# An antibody Fv against an L7Ae-family protein

The surface that this binder covers is largely helical, with leucine and phenylalanine side chains set among lysines and arginines. It belongs to a ribosomal protein L7Ae/L30e/S12e/Gadd45 domain-containing protein from Verrucomicrobiota, and the binder is an antibody Fv. Every structure and binding outcome described here is predicted by computation, and none has been measured.

Target sequence: MTEDPINKSPNKPDQSPVERLFPFALRARAVVVGESLLARLKKKLHFILITEDISEHRIEEICRQYSHLPILQCYSVESIESHFGFKNTKVLGFKKGSLAVSIHKELKKTAKRLNLERSQNNGKSAEI

Starting design: VH: EVTLKESGPALVKPTQTLTLTCTFSGFEDDSDDEDVGWIRQPPGKALEWLANISWENQKDYNPSLKNRLTISKDTSKNQVVLTMTNMDPVDTATYYCARFERDLFDVWGQGTMVTVSS VL: DIQMTQSPSSLSASVGDRVTITCLASEDIINVLAWYQQKPGKAPKLLIYAADNLQSGVPSRFSGSGSGTDYTLTISSLQPEDFATYYCQQKAQNEVTFGGGTKVEIK

Binder residues carry the prefix H: for the heavy chain or L: for the light chain, and target residues have no prefix. Numbering runs sequentially along each chain rather than following an antibody scheme.

In the starting model, acidic residues of CDR-H1 form salt bridges with Arg40, Lys43 and Lys44. CDR-H2 covers Leu37 and Leu41 and pairs with Arg29 and Lys95, while CDR-H3 lies along Lys96, Gly97 and Ser98. CDR-L1 rests against Leu21, Phe24 and Leu99. Each trial edits the best design so far, called the reference, and is compared with it.

## Around Ser98 and Lys44

Trial 1 pairs L:Val32Ile with L:Lys91Glu and gives a predicted hit comparable to the reference. Isoleucine at L:32, in CDR-L1, lies against Ser98 and Leu99 as valine does, so the site seems to have room for another carbon. In CDR-L3, L:Lys91 only grazes Ala28, and the glutamate finds no lasting partner. Hydrogen bonds appear from H:Gln58 to Arg29 and from H:Asp103 to Ser98, without a net benefit. Neither edit is kept.

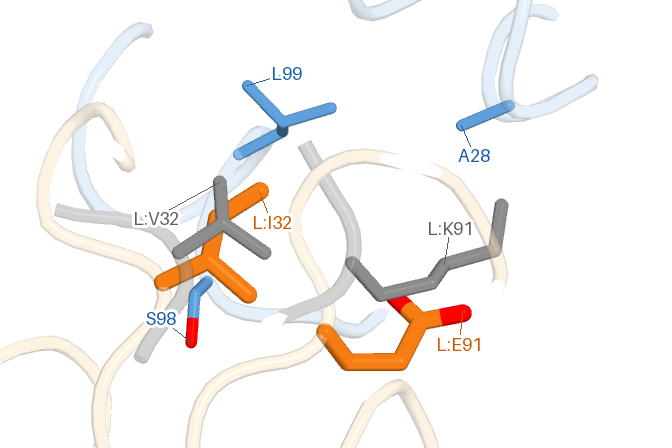
L:Val32Ile and L:Lys91Glu near Ala28, Ser98 and Leu99, with old side chains in gray, new ones in orange and target residues in blue. In every panel, a dashed line is a polar contact in that particular model; the text follows the consensus of the predictions, so the two can differ.

With H:Glu34Asp and H:Ser54Met, in trial 2, the binder is predicted to hold the target about as tightly. H:Glu34 in CDR-H1 forms a salt bridge with Lys44, which the shorter aspartate hardly reaches. In CDR-H2, methionine brushes Arg29 where serine has no stable contact. New salt bridges from H:Asp35 to Lys44 and from H:Glu56 to Arg40 may make up for the lost one. The starting design remains the reference.

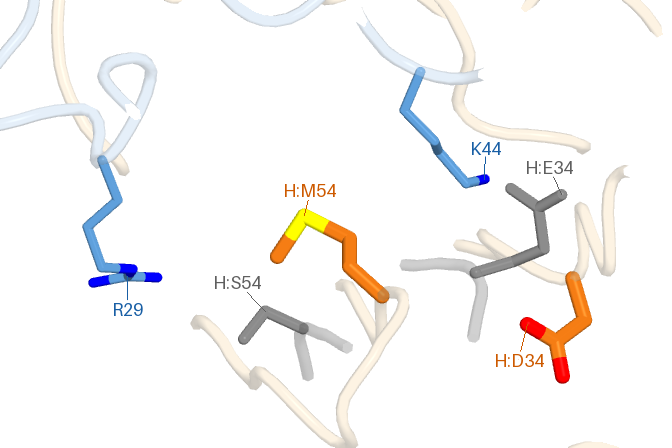
H:Glu34Asp and H:Ser54Met with target residues Arg29 and Lys44.

## CDR-H2 and the light-chain loops

Trial 3 combines H:Trp55Val with L:Ala92Leu, and the predicted effect on affinity is strongly beneficial. The CDR-H2 tryptophan lies across Leu37 and Leu41. The smaller valine sits against Leu41 and Lys44 and makes a backbone hydrogen bond to Arg40. In CDR-L3, alanine scarcely reaches Phe24, whereas leucine packs against both Phe24 and Leu99, although L:Ile30 loses its contact with the latter.

Salt bridges also form from H:Asp35 to Lys95 and from H:Glu101 to Lys44, and H:Gln58 hydrogen-bonds to Arg29. Plausibly, less bulk at H:55 lets the heavy chain settle while more bulk at L:92 covers a nonpolar patch, but the trial cannot divide the credit. Both edits enter the reference.

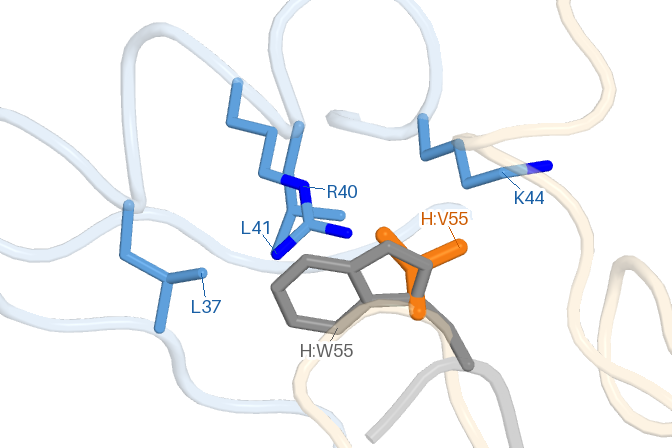
H:Trp55Val with target residues Leu37, Arg40, Leu41 and Lys44.

In trial 4, modeling suggests that H:Glu56Tyr with L:Ala50Phe greatly loosens binding. In the reference, H:Glu56 rests on Leu37 and forms a salt bridge with Lys95, while L:Ala50 in CDR-L2 just meets Ser98. The variant cannot be placed reliably on the target, so its contacts are unknown. Loss of the charge or crowding by either aromatic ring could be responsible. Both edits are dropped.

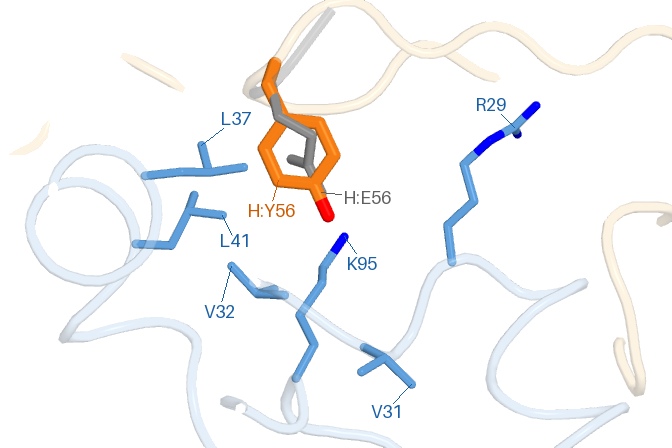
H:Glu56Tyr with nearby target residues, including Arg29, Leu37, Leu41 and Lys95.

H:Glu56Gly alone, in trial 5, probably impairs binding severely, according to the prediction. Glycine keeps neither the Leu37 contact nor the Lys95 salt bridge, and the neighboring H:Val55 loses its backbone hydrogen bond to Arg40. In this reference, the glutamate may therefore help to position the loop as well as making contacts of its own. The edit is not kept.

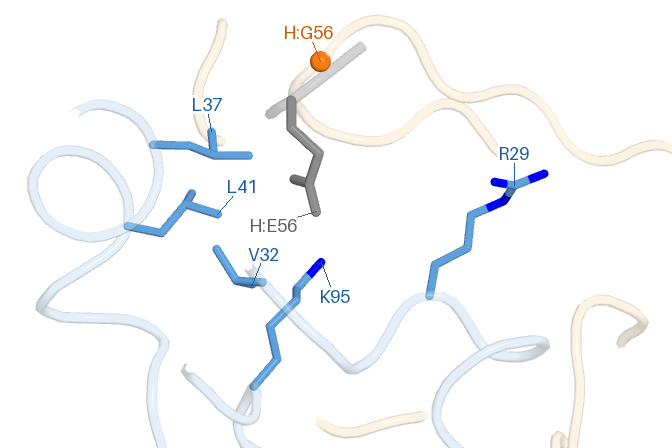
H:Glu56Gly with target residues Arg29, Val32, Leu37, Leu41 and Lys95.

The binder with H:Asp60Asn, in trial 6, is a weaker predicted hit than the reference. The CDR-H2 aspartate packs against Arg29 and forms a salt bridge with it, whereas asparagine makes only a glancing contact. Elsewhere, H:Asp32 meets Lys43 and L:Leu92 leaves Leu99. Because aspartate and asparagine are nearly the same size, the missing negative charge is the likeliest cause. H:Asp60 stays.

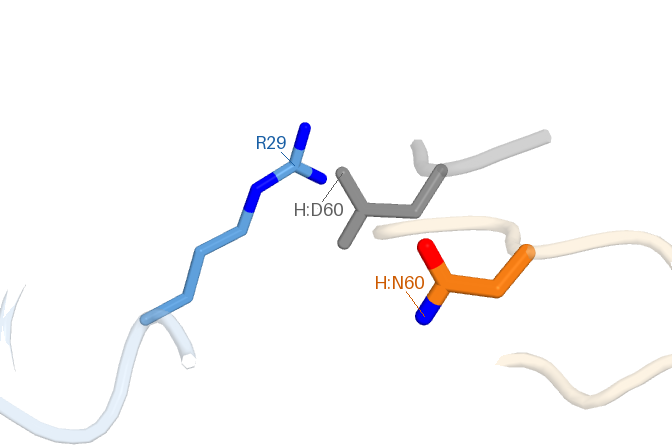
H:Asp60Asn beside target residue Arg29.

With H:Val55Leu, in trial 7, the modeled binder appears to bind just as tightly. Leucine preserves the backbone hydrogen bond to Arg40 and the packing against Leu41, but gives up the contact with Lys44. Either aliphatic side chain seems an adequate partner for Leu41. The reference keeps valine.

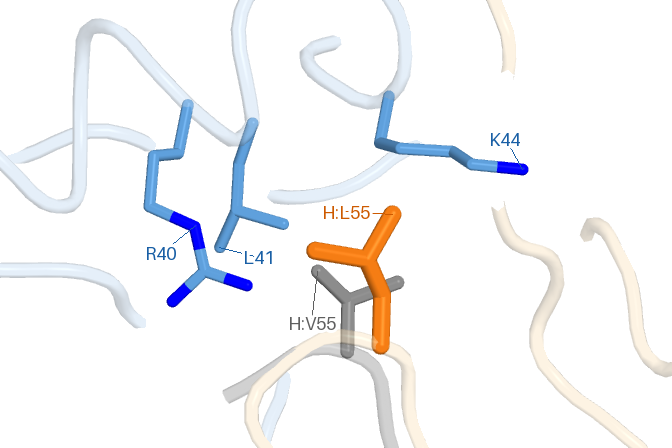
H:Val55Leu with target residues Arg40, Leu41 and Lys44.

## Around Leu99 and Leu37

Trial 8 combines H:Leu104Gly with L:Val32Thr, and the computed effect on affinity is beneficial. Position H:104, in CDR-H3, has no persistent target contact as either leucine or glycine. Threonine at L:32, similar in shape to valine but more polar, touches Ser98 and Leu99 more lightly.

The surrounding contacts shift. H:Asp103 gains a hydrogen bond to Ser98, and L:Ile30 replaces L:Leu92 against Leu99. However, H:Val55 loses its backbone hydrogen bond to Arg40, H:Gln58 loses its hydrogen bond to Arg29, and H:Arg99 comes close to the likewise positive Lys44. These mixed changes do not clearly explain the gain, and neither edit can be credited alone. Both are carried forward.

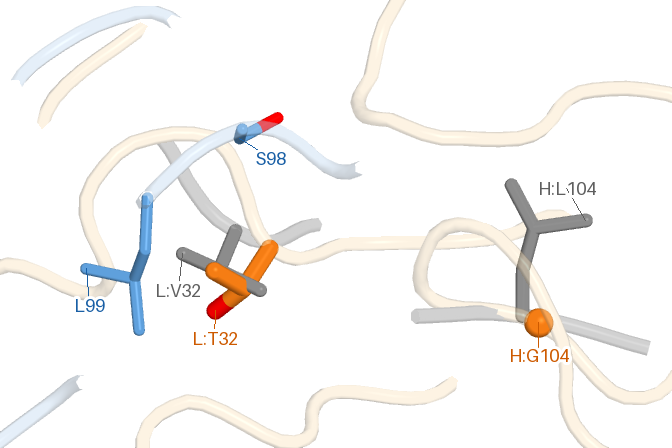
L:Val32Thr and H:Leu104Gly with target residues Ser98 and Leu99.

In trial 9, the modeled complex suggests that H:Glu56Gly, applied to this new reference, tightens binding. The Lys95 salt bridge again disappears, and packing against Leu37 fades to a light touch, so the contacts offer no direct explanation.

One difference from trial 5 is that the backbone hydrogen bond from H:Val55 to Arg40 is already absent and cannot be lost again. A loop that sits differently may also profit from the flexibility of glycine. Whatever the cause, the same edit has opposite predicted effects in two closely related designs. H:Gly56 joins the reference.

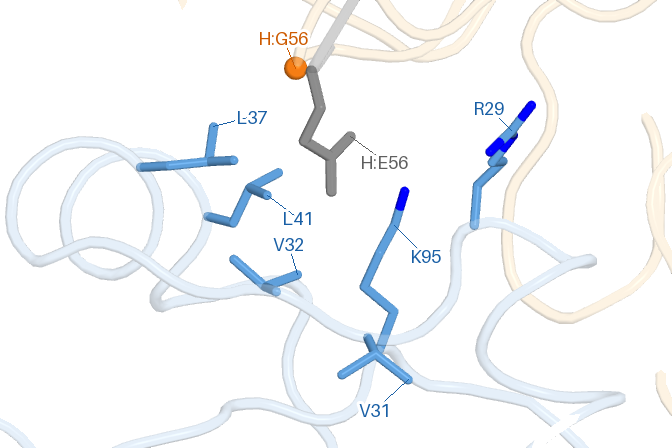
H:Glu56Gly with target residues Arg29, Val31, Val32, Leu37, Leu41 and Lys95.

## CDR-L3 and Phe24

L:Leu92Asp, in trial 10, is expected to impair binding severely. Leucine packs against Phe24, whereas aspartate makes no sustained contact with the target. The adjacent L:Gln93 also loses its packing against Phe24 and its hydrogen bond to Arg27. A new salt bridge from H:Glu101 to Lys96 and contact between L:Ala50 and Ser98 do not compensate. A carboxylate is costly to remove from water, which probably makes it a poor partner for the phenyl ring. The edit is dropped.

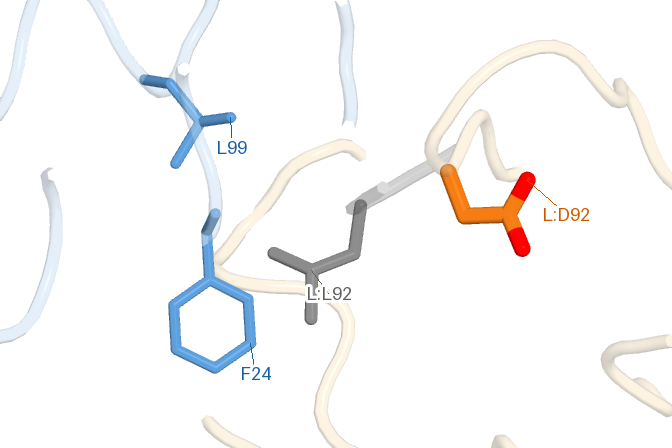
L:Leu92Asp with target residues Phe24 and Leu99.

The binder with L:Leu92Trp, in trial 11, is a much weaker predicted hit than the reference. Tryptophan still lies against Phe24, but L:Gln93 no longer does, and L:Lys91 loses its hydrogen bond to the backbone of Ala28. The decline comes even though H:Glu101 pairs with Lys96, L:Thr32 meets Ser98 and H:Arg99 is no longer near Lys44. Hydrophobic character alone thus seems insufficient, perhaps because the large indole displaces its neighbors in the loop. L:Leu92 stays.

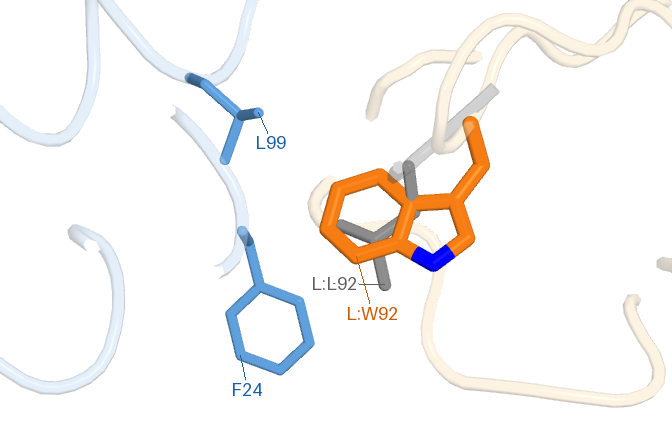
L:Leu92Trp with target residues Phe24 and Leu99.

With L:Gln93Gly, in trial 12, the binder is predicted to bind about as tightly as before. Glutamine lies against Phe24 and Arg27 and hydrogen-bonds to the latter, while glycine only skims these residues and Ala28. New packing of H:Asp33 against Arg40 and Leu41, and of H:Ser54 against Arg29, may offset the loss. The result suggests that lost glutamine contacts do not by themselves account for the outcomes at L:92. The reference is unchanged.

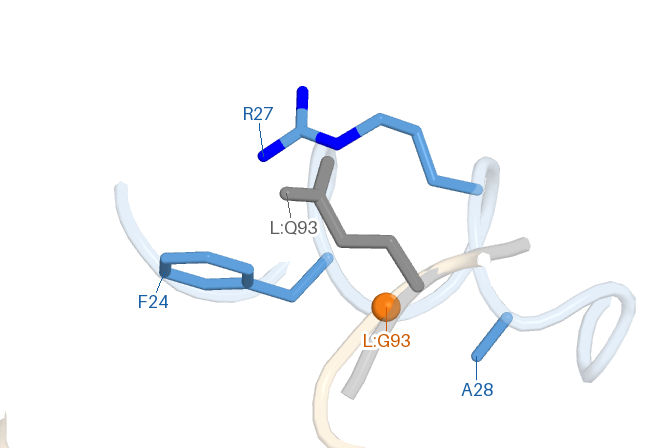
L:Gln93Gly with target residues Phe24, Arg27 and Ala28.

## Around Arg40, Lys44 and Arg27

Trial 13 makes the edit H:Asp33Gly, and no effect on affinity is expected. The CDR-H1 aspartate forms a salt bridge with Arg40, whereas glycine has only faint contact with Arg40, Leu41 and Lys44. H:Asp30 takes over the pairing with Arg40, and H:Ser54 and H:Gln58 gain contacts with Arg29. As in trial 2, this acid-rich loop seems able to substitute one carboxylate for another. The edit is not kept.

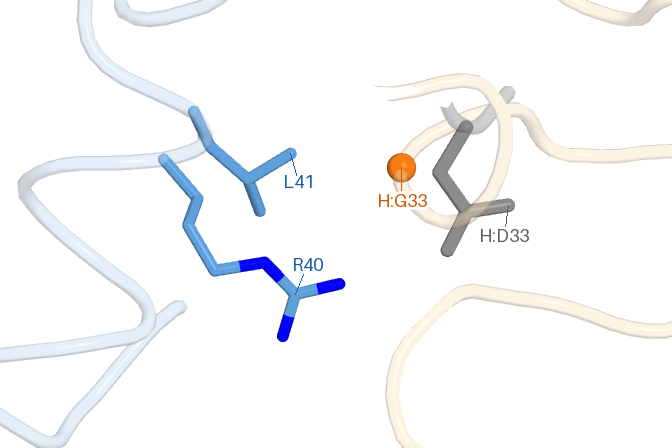
H:Asp33Gly with target residues Arg40 and Leu41.

In trial 14, modeling suggests that H:Glu101Tyr with L:Gln93Pro greatly loosens binding. The edits remove the CDR-H3 carboxylate that pairs with Lys44 and the glutamine that contacts Phe24 and Arg27. No dependable arrangement of the complex emerges, so new contacts cannot be assigned. Since glycine is tolerated at L:93, the missing glutamine is an unlikely sole cause. The backbone restriction of proline, the exchange of a charge for a bulky ring at H:101, or both may be responsible. Neither edit is kept.

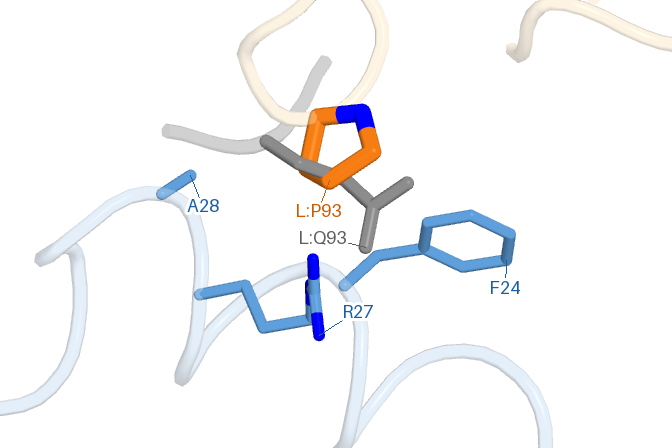
L:Gln93Pro with target residues Phe24, Arg27 and Ala28.

## The whole interface

The best design overall is the reference set in trial 9, which carries H:Trp55Val, H:Glu56Gly, H:Leu104Gly, L:Val32Thr and L:Ala92Leu. It is predicted to bind far better than the starting design, and its interface is modeled with confidence.

Final design: VH: EVTLKESGPALVKPTQTLTLTCTFSGFEDDSDDEDVGWIRQPPGKALEWLANISVGNQKDYNPSLKNRLTISKDTSKNQVVLTMTNMDPVDTATYYCARFERDGFDVWGQGTMVTVSS VL: DIQMTQSPSSLSASVGDRVTITCLASEDIINTLAWYQQKPGKAPKLLIYAADNLQSGVPSRFSGSGSGTDYTLTISSLQPEDFATYYCQQKLQNEVTFGGGTKVEIK

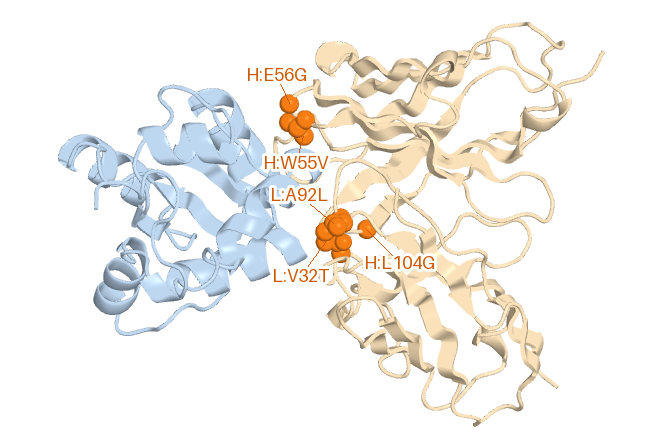
The final complex, with the target in pale blue, the binder in pale orange and the side chains that differ from the start as orange spheres.

The predictions favor acidic heavy-chain loops facing the target's basic residues. In the final model, H:Asp29 pairs with Lys43, H:Asp33 with Arg40, H:Glu34 and H:Glu101 with Lys44, H:Asp35 with Lys95, and H:Asp60 with Arg29. Neighbors appear able to cover for a lost salt bridge in CDR-H1, but H:60 favors its carboxylate over a neutral amide. H:Asp103 adds hydrogen bonds to Ser98.

At the nonpolar patches, the predictions favor medium-sized aliphatic side chains: valine or leucine at H:55 against Leu41, and leucine at L:92 against Phe24, alongside L:Ile30 on Leu21, Phe24 and Leu99. They disfavor aspartate or tryptophan at L:92, tyrosine at H:56 combined with phenylalanine at L:50, and tyrosine at H:101 combined with proline at L:93. At H:56 they favor glycine when H:Gly104 and L:Thr32 are present, and glutamate in the design that lacks them.